The target is a hemerythrin-like metal-binding domain protein from Amphritea.

Target sequence: MQHLNHADIDCDHQHFADITTRLKTSDTDQFKRLFSELLSHTETHFKREEQFIEQYDYPGKSEHCGEHNRLLTELRQFNQRVQQGRLTMARAYINDRVDEWLHQHITNMDAALVKHIESHS

Starting nanobody, numbered sequentially along the chain: QVQLVESGGGLVQPGGSLRLSCVDSRSISSLSIMNWYRQAPGKERELVAALPPITGGVYADSVKGRFTISRDNAKNTVYLQMRDLKPEDTAVYYCNLIPADDLNYQPWGQGTQVTVSS

In silico complex, binder last:
């Protein structure tokens, strides 16, 4: 996983990856708990990034915040299924899609944000 | 009201292909997970494919590698491309939306019958 040399953002990305790794080997009760933790962590992480976006007047705000909203909407819909005991497609989502999304988001969006922060601090 | 209309089913030999369509007569929400379900006689309805808005399609193990879910926003249509069809894929196929806060909100349509027989 790419590190951006921003302690808080890199820590949040590592925590996201740690939760998704644990989700891949979890039983039903653990999966329900961990998926809810993933959603909550993602909400907190995105709020932190959006605070930096505002603080540093980041010109990519609209696109970056839009991506955050779209992913949170996906996670909430899957979490709703998971909490009702419907795990099969959420397991496929975690196993097959989420790591790729995280890598692309870090590379394409978060890296540019961190570079902007460094240039203006 | 949202009304989803399934089509494209039919009778096909094992190993064959079909492309199912799901048309939303008003519009398909770009933020909804779009889904294909199937129900074989005497079995529970099962979710076989889901299309999240940004991360890409996900599939039940029984169809992974053979089925592909996709979206054409210009036509307000979600597709299920089925390849290498097997007798166990015989079922009525349904599409449905999952709103963010109500998984039972959307009424089921009539579905489209897929029959795989030699």

Nothing here has been measured in a lab: the structures and all changes in binding are a model's predictions.

What happens when T55K and G57E put charges into the binder's CDR2 loop? Thr55 hydrogen-bonds to the target's Glu74 through both backbone and side chain, and rests against Tyr93 and Trp101. Gly57 makes a backbone hydrogen bond to the target's Arg97. The variant ranks far worse, so the starting design remains the reference, the design to beat. The model cannot place the variant reliably. Lysine may fit poorly where threonine sits, but either mutation could be responsible.

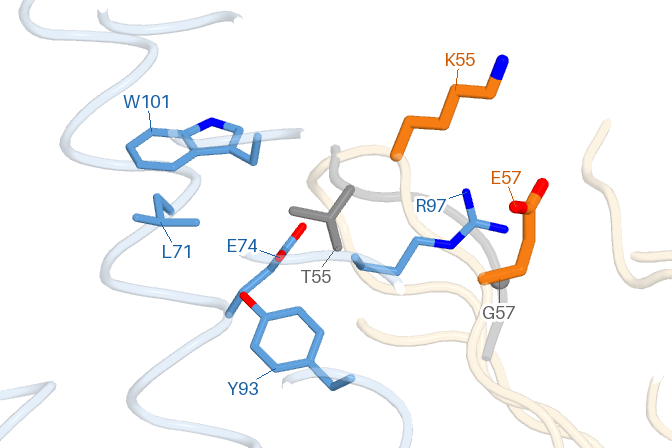
T55K and G57E laid onto the earlier pose near Glu74, Tyr93, Arg97 and Trp101, with old side chains gray, new ones orange and target residues blue. Each close-up shows one of several predicted models, with close polar atoms joined by dashes; the description keeps to bonds found in a majority of the models.

How does I33M, in CDR1, compare? Ile33 lies against the target's Gln77 and Phe78, with a backbone hydrogen bond to Gln77. Computed binding goes up, and this variant becomes the reference.

Met33 gives up that hydrogen bond but keeps both neighbors and also reaches the target's Glu74. In the binder's CDR3, Ile98 gains a backbone hydrogen bond to target Gln77, while Leu103 gains one to target Gln80 and meets Gln77 too. Binder Pro52 loses touch with target Tyr93. The flexible, unbranched methionine probably lets the loops settle more closely against this helix.

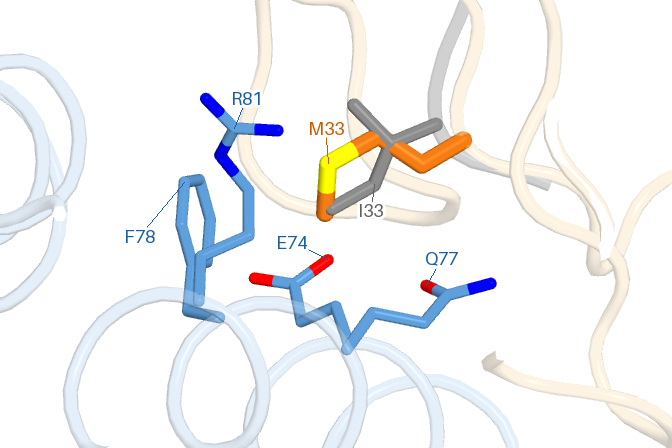
I33M with the target's Glu74, Gln77, Phe78 and Arg81.

With Met33 in place, what do T55R and G57F do? They replace the threonine bonded to target Glu74 and the glycine bonded to target Arg97. The pair ranks far below the reference, and no dependable binding arrangement emerges. Both new side chains are much larger than the originals, so crowding is a plausible cause.

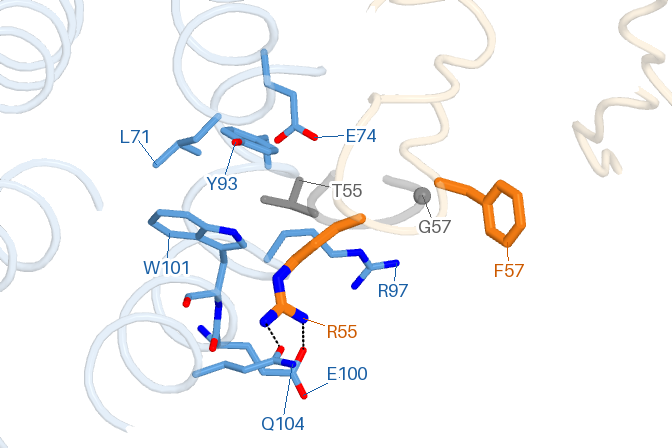
T55R and G57F among target residues including Glu74, Tyr93, Arg97 and Trp101.

What about T55N together with I98R? Thr55 holds the target's Glu74, while Ile98 bonds through its backbone to target Gln77 and leans on Gln77 and Arg81. Computed binding goes down sharply, and the binder's position becomes uncertain. Asparagine may not reproduce threonine's hydrogen-bond geometry, and a new arginine could be repelled by Arg81. This step cannot separate the two effects.

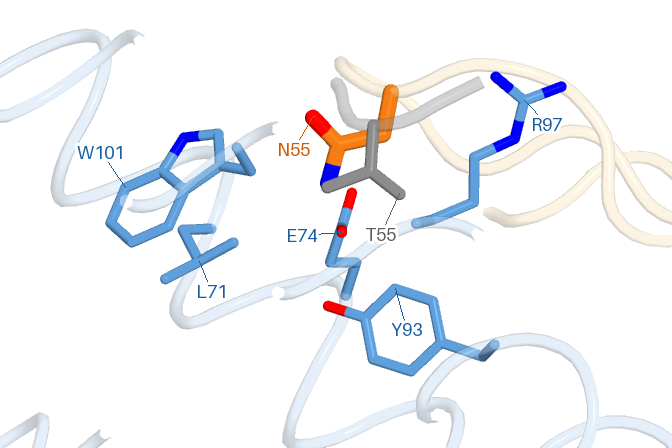
T55N overlaid on the earlier pose, beside the target's Glu74, Tyr93 and Trp101.

Does S32R make a difference in CDR1? Ser32 only grazes the target's Gln77. The mutation ranks worse. Arg32 finds no lasting partner, binder Leu31 loses its backbone hydrogen bond to Gln77, and binder Leu103 loses its contact with Gln77 and its bond to target Gln80. The long, positive side chain seems to disturb nearby contacts while adding none of its own.

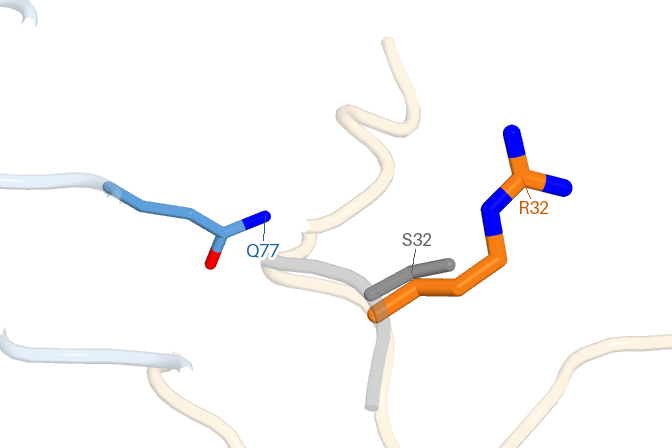
S32R and the target's Gln77.

How does CDR3 respond to P99S? Pro99 has only marginal contact with the target's Gln77. Computed binding goes down. Ser99 is just as peripheral, and binder Gln106 actually gains a hydrogen bond to target Gln80, so the contacts do not explain the result. One possibility is that proline's ring helps hold the loop in shape.

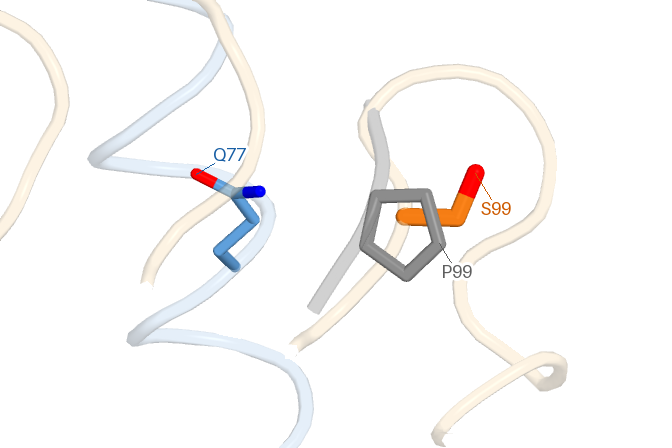
P99S next to the target's Gln77.

What comes of G56Y, which adds an aromatic ring to CDR2? Gly56 just brushes the target's Arg97. This step ranks far worse, and the model finds no convincing way to dock the variant. Glycine takes up little room and allows backbone angles that other residues resist, and the loop may depend on either property.

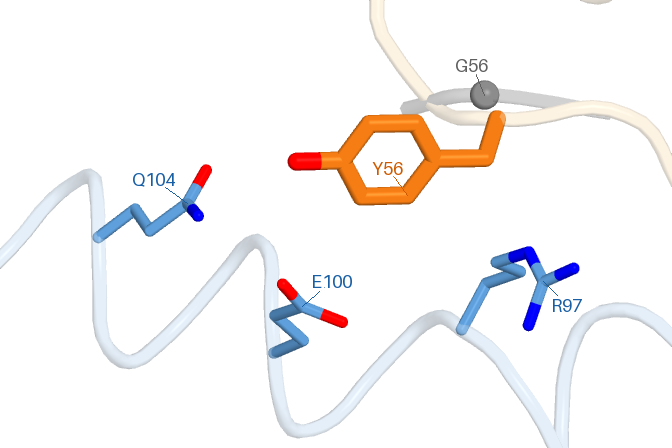
G56Y with the target's Arg97, Glu100 and Gln104.

And what comes of removing a ring with Y59S? Tyr59, in CDR2, lightly touches the target's Met89, Ala92 and Arg97. The variant ranks worse than the reference. Ser59 still skims Met89 and Ala92 but no longer reaches Arg97, while binder Asn35 gains a hydrogen bond to target Arg81. So little direct contact is lost that the tyrosine may matter more for supporting the binder's own structure.

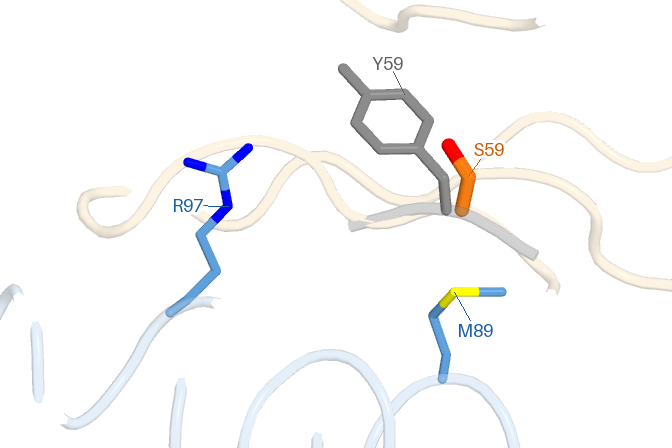
Y59S near the target's Met89 and Arg97.

What is the effect of L103P in CDR3? Leu103 lies along the target's Arg76, Gln77 and Gln80, and its backbone hydrogen-bonds to Gln80. Computed binding drops. Pro103 touches only Gln80 and lacks the hydrogen bond, though binder Asn35 again picks one up with target Arg81. Proline has less reach than leucine and restricts the backbone, which probably accounts for the lost contacts.

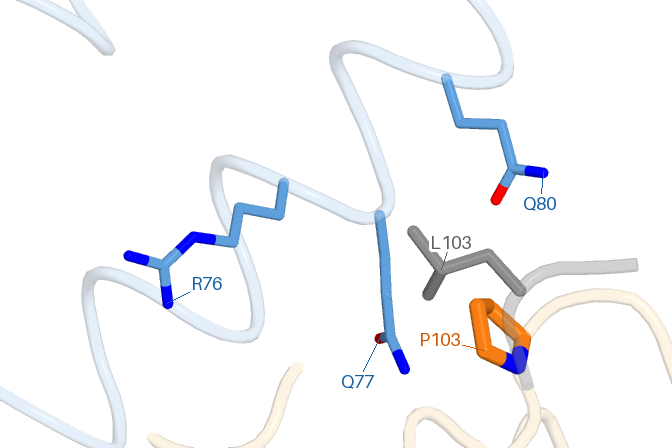
L103P alongside the target's Arg76, Gln77 and Gln80.

How does a negative charge fare in I98D? Ile98 contacts the target's Gln77 and positively charged Arg81, with a backbone hydrogen bond to Gln77. The result ranks far worse.

Asp98 does form salt bridges with the target's Arg81 and Arg86, but it lets go of Gln77. Elsewhere in the binder, Tyr37 loses a hydrogen bond to Arg81, Leu103 parts from Gln77, and Ile54 from target Glu67. The new charge pairs apparently cannot repay these losses and the cost of stripping water from an aspartate.

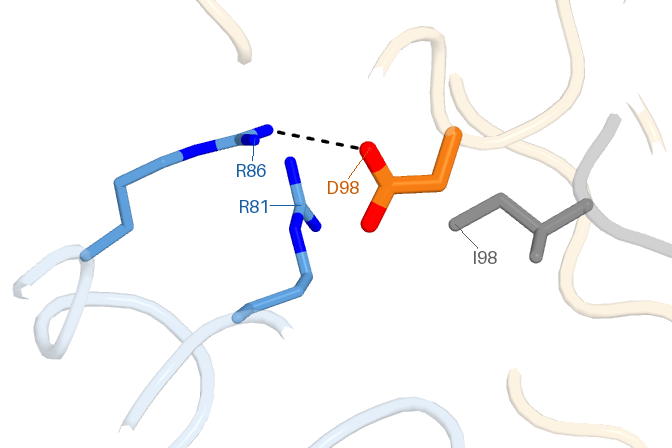
I98D with the target's Arg81 and Arg86, the old binder laid onto the new pose.

What if T55Y and A100Y add a tyrosine to both CDR2 and CDR3? Thr55 sits among the target's Glu74, Tyr93 and Trp101, whereas Ala100 scarcely meets target Thr73 and Gln77. Computed binding falls steeply, with no trustworthy pose to inspect. Tyrosine keeps a hydroxyl but carries it much farther from the backbone, perhaps too far to replace threonine's. A100Y may also contribute.

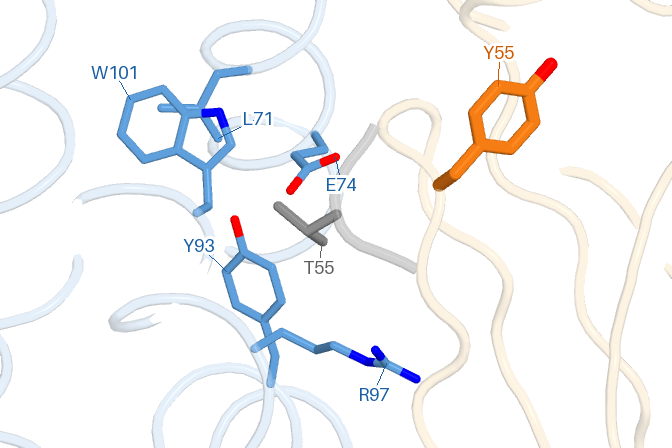
T55Y superimposed on the earlier pose, near the target's Glu74, Tyr93 and Trp101.

Does a change as small as G56S matter? The original glycine makes only glancing contact with the target's Arg97. The variant ranks far worse. Ser56 presses more fully against Arg97, while binder Ile54 loses contact with target Glu67. Since both serine and tyrosine are costly here, the likelier explanation is that the loop needs glycine's backbone freedom.

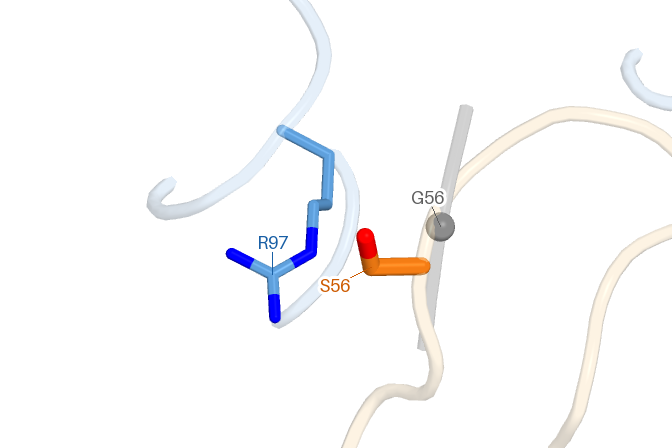
G56S beside the target's Arg97.

Where do T55E and Q106S leave the design? Thr55 hydrogen-bonds to the target's Glu74, and Gln106 in CDR3 is only faintly in touch with target Arg81. Computed binding goes down a long way, and the model cannot settle on a complex. A glutamate next to Glu74 would bring like charges together, although Q106S is not tested separately and may share the blame.

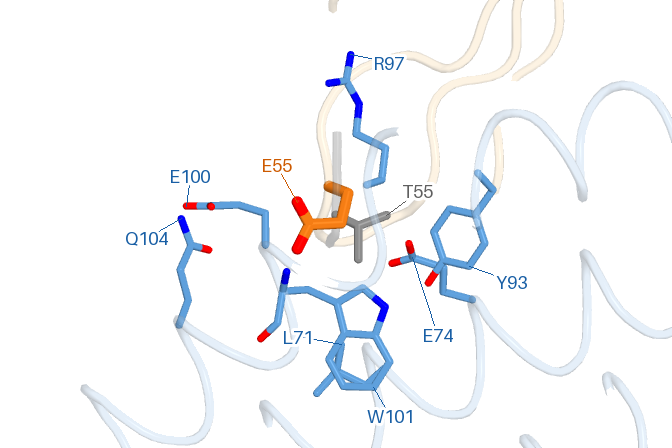
T55E surrounded by target residues including Glu74, Tyr93, Arg97 and Trp101.

What does P52A do in CDR2? Pro52 nestles against the target's Glu74 and Phe78. This mutation ranks worse. Ala52 keeps Glu74 but loses Phe78. Binder Thr55 gains contact with target Arg97, and binder Asn104 loses a hydrogen bond to target Gln80. Proline rings often pack well against aromatic rings, and alanine is probably too small to do the same job.

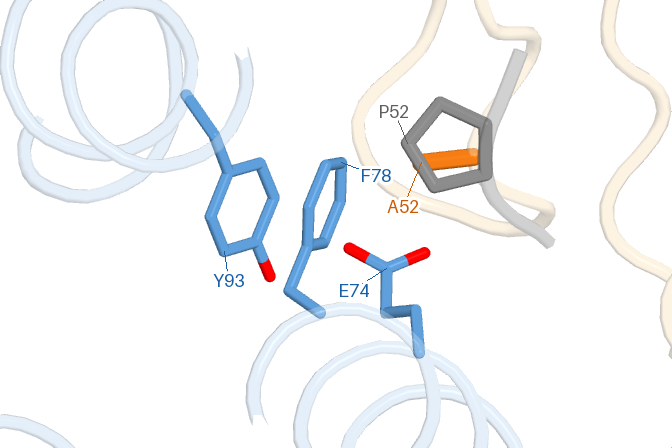
P52A with the target's Glu74, Phe78 and Tyr93.

How do G56F and Y59F perform together? Both original residues sit at the fringe, Gly56 by the target's Arg97 and Tyr59 by its Met89, Ala92 and Arg97. The pair ranks far worse, and its placement on the target is unreliable. The earlier single mutations at position 56 make G56F the main suspect, leaving the value of Tyr59's hydroxyl unknown.

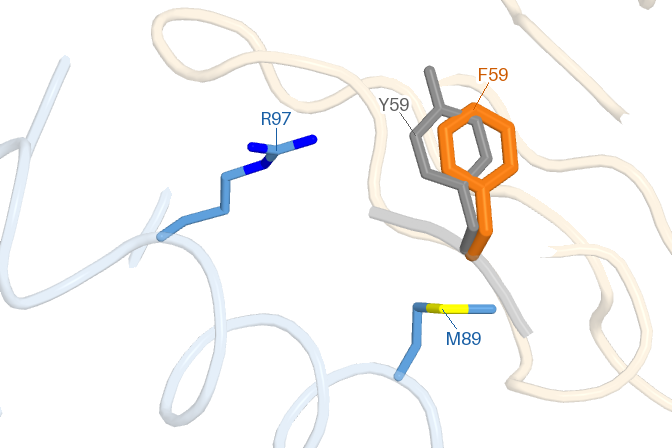
Y59F beside the target's Met89 and Arg97.

What follows when G56L and G57S replace two adjacent glycines? Gly56 skims the target's Arg97, and Gly57 hydrogen-bonds to it through the backbone. Computed binding drops heavily, and no clear bound pose appears. This fits a need for glycine at position 56, but says little about serine at 57 by itself.

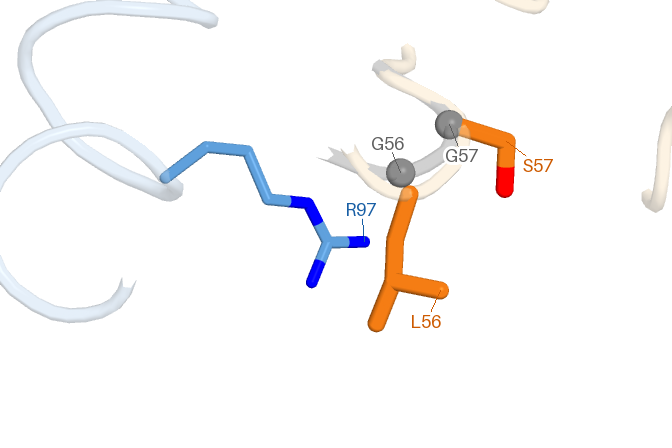
G56L and G57S near the target's Arg97.

How does M33W compare with the reference? Met33 spans the target's Glu74, Gln77 and Phe78. Tryptophan ranks far worse. It keeps Gln77 and Phe78 but trades Glu74 for target Arg81. Binder Ile98 loses both its packing and its hydrogen bond with Gln77, and binder Ile54 separates from target Glu67. The rigid ring likely pushes neighboring loops out of place, at a site that seems to suit a flexible chain better than a branched or bulky one.

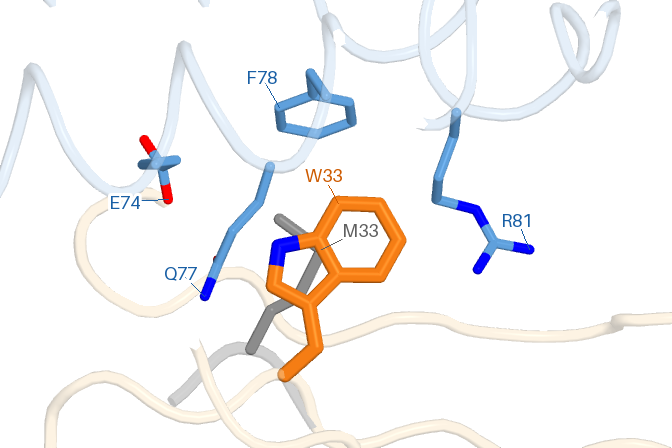
M33W with the target's Glu74, Gln77, Phe78 and Arg81.

What do S32D and A100G do as a pair? Ser32 grazes the target's Gln77, and Ala100 lightly meets its Thr73 and Gln77. Computed binding goes up, and both mutations join the reference. Asp32 and Gly100 make the same faint contacts as before, so the gain has no obvious source at the interface. Aspartate may complement the arginines along this helix, which would fit the setback with S32R, or glycine may relax CDR3. Neither can be credited alone.

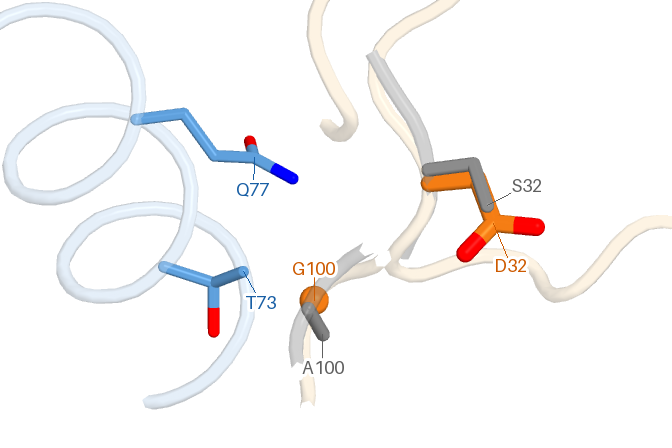
S32D and A100G with the target's Thr73 and Gln77.

The best design overall carries S32D, I33M and A100G. It ranks far better than the start, and its interface is predicted with confidence.

Final sequence: QVQLVESGGGLVQPGGSLRLSCVDSRSISSLDMMNWYRQAPGKERELVAALPPITGGVYADSVKGRFTISRDNAKNTVYLQMRDLKPEDTAVYYCNLIPGDDLNYQPWGQGTQVTVSS

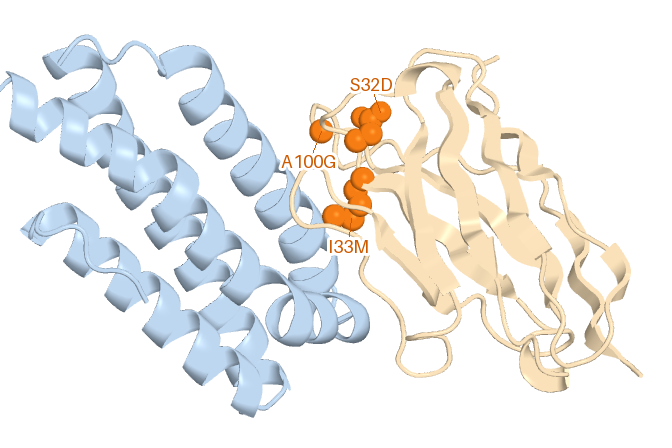
The whole final complex, with the target pale blue, the binder pale orange and the side chains that differ from the start as orange spheres.

On this helical target, the predictions favor a binder with a compact, closely fitted CDR2. Its Pro52, Pro53, Ile54 and Thr55 gather around the target's Glu74, with Pro52 reaching target Phe78 and Thr55 meeting target Tyr93 and Trp101. A small hydroxyl-bearing side chain appears to suit position 55, although threonine is only ever replaced alongside another mutation. The evidence for glycine at 56 is more direct. Gly57, bonded to target Arg97, also looks worth keeping, though it too is never changed alone. Nearby, binder Val58 covers target Ala92 and Tyr93. From the framework, Leu47 meets target Met89, Tyr37 hydrogen-bonds to target Arg81, and Lys64 forms a salt bridge with target Asp96.

Around the target's Gln77, the predictions favor medium-sized nonpolar side chains backed by backbone hydrogen bonds. In the binder, that means Leu31 and Ile98 bonded to Gln77, a flexible Met33 against Gln77 and Phe78, and Leu103 bonded to target Gln80, where the polar Asn104 and Gln106 also attach. At the binder's edges, Asp32 with Gly100 is the preferred combination, and Tyr59 and Pro99 are better kept than turned to serine, despite their light contact.

The changes to avoid are added side chains at 56, bulk or charge at 55 and 57, tryptophan at 33, arginine at 32, and substitutions that shorten the reach of 52 or 103. Aspartate at 98 belongs with them: for predicted binding, preserving the fit around the target's Glu74 and Gln77 appears to be worth more than adding salt bridges.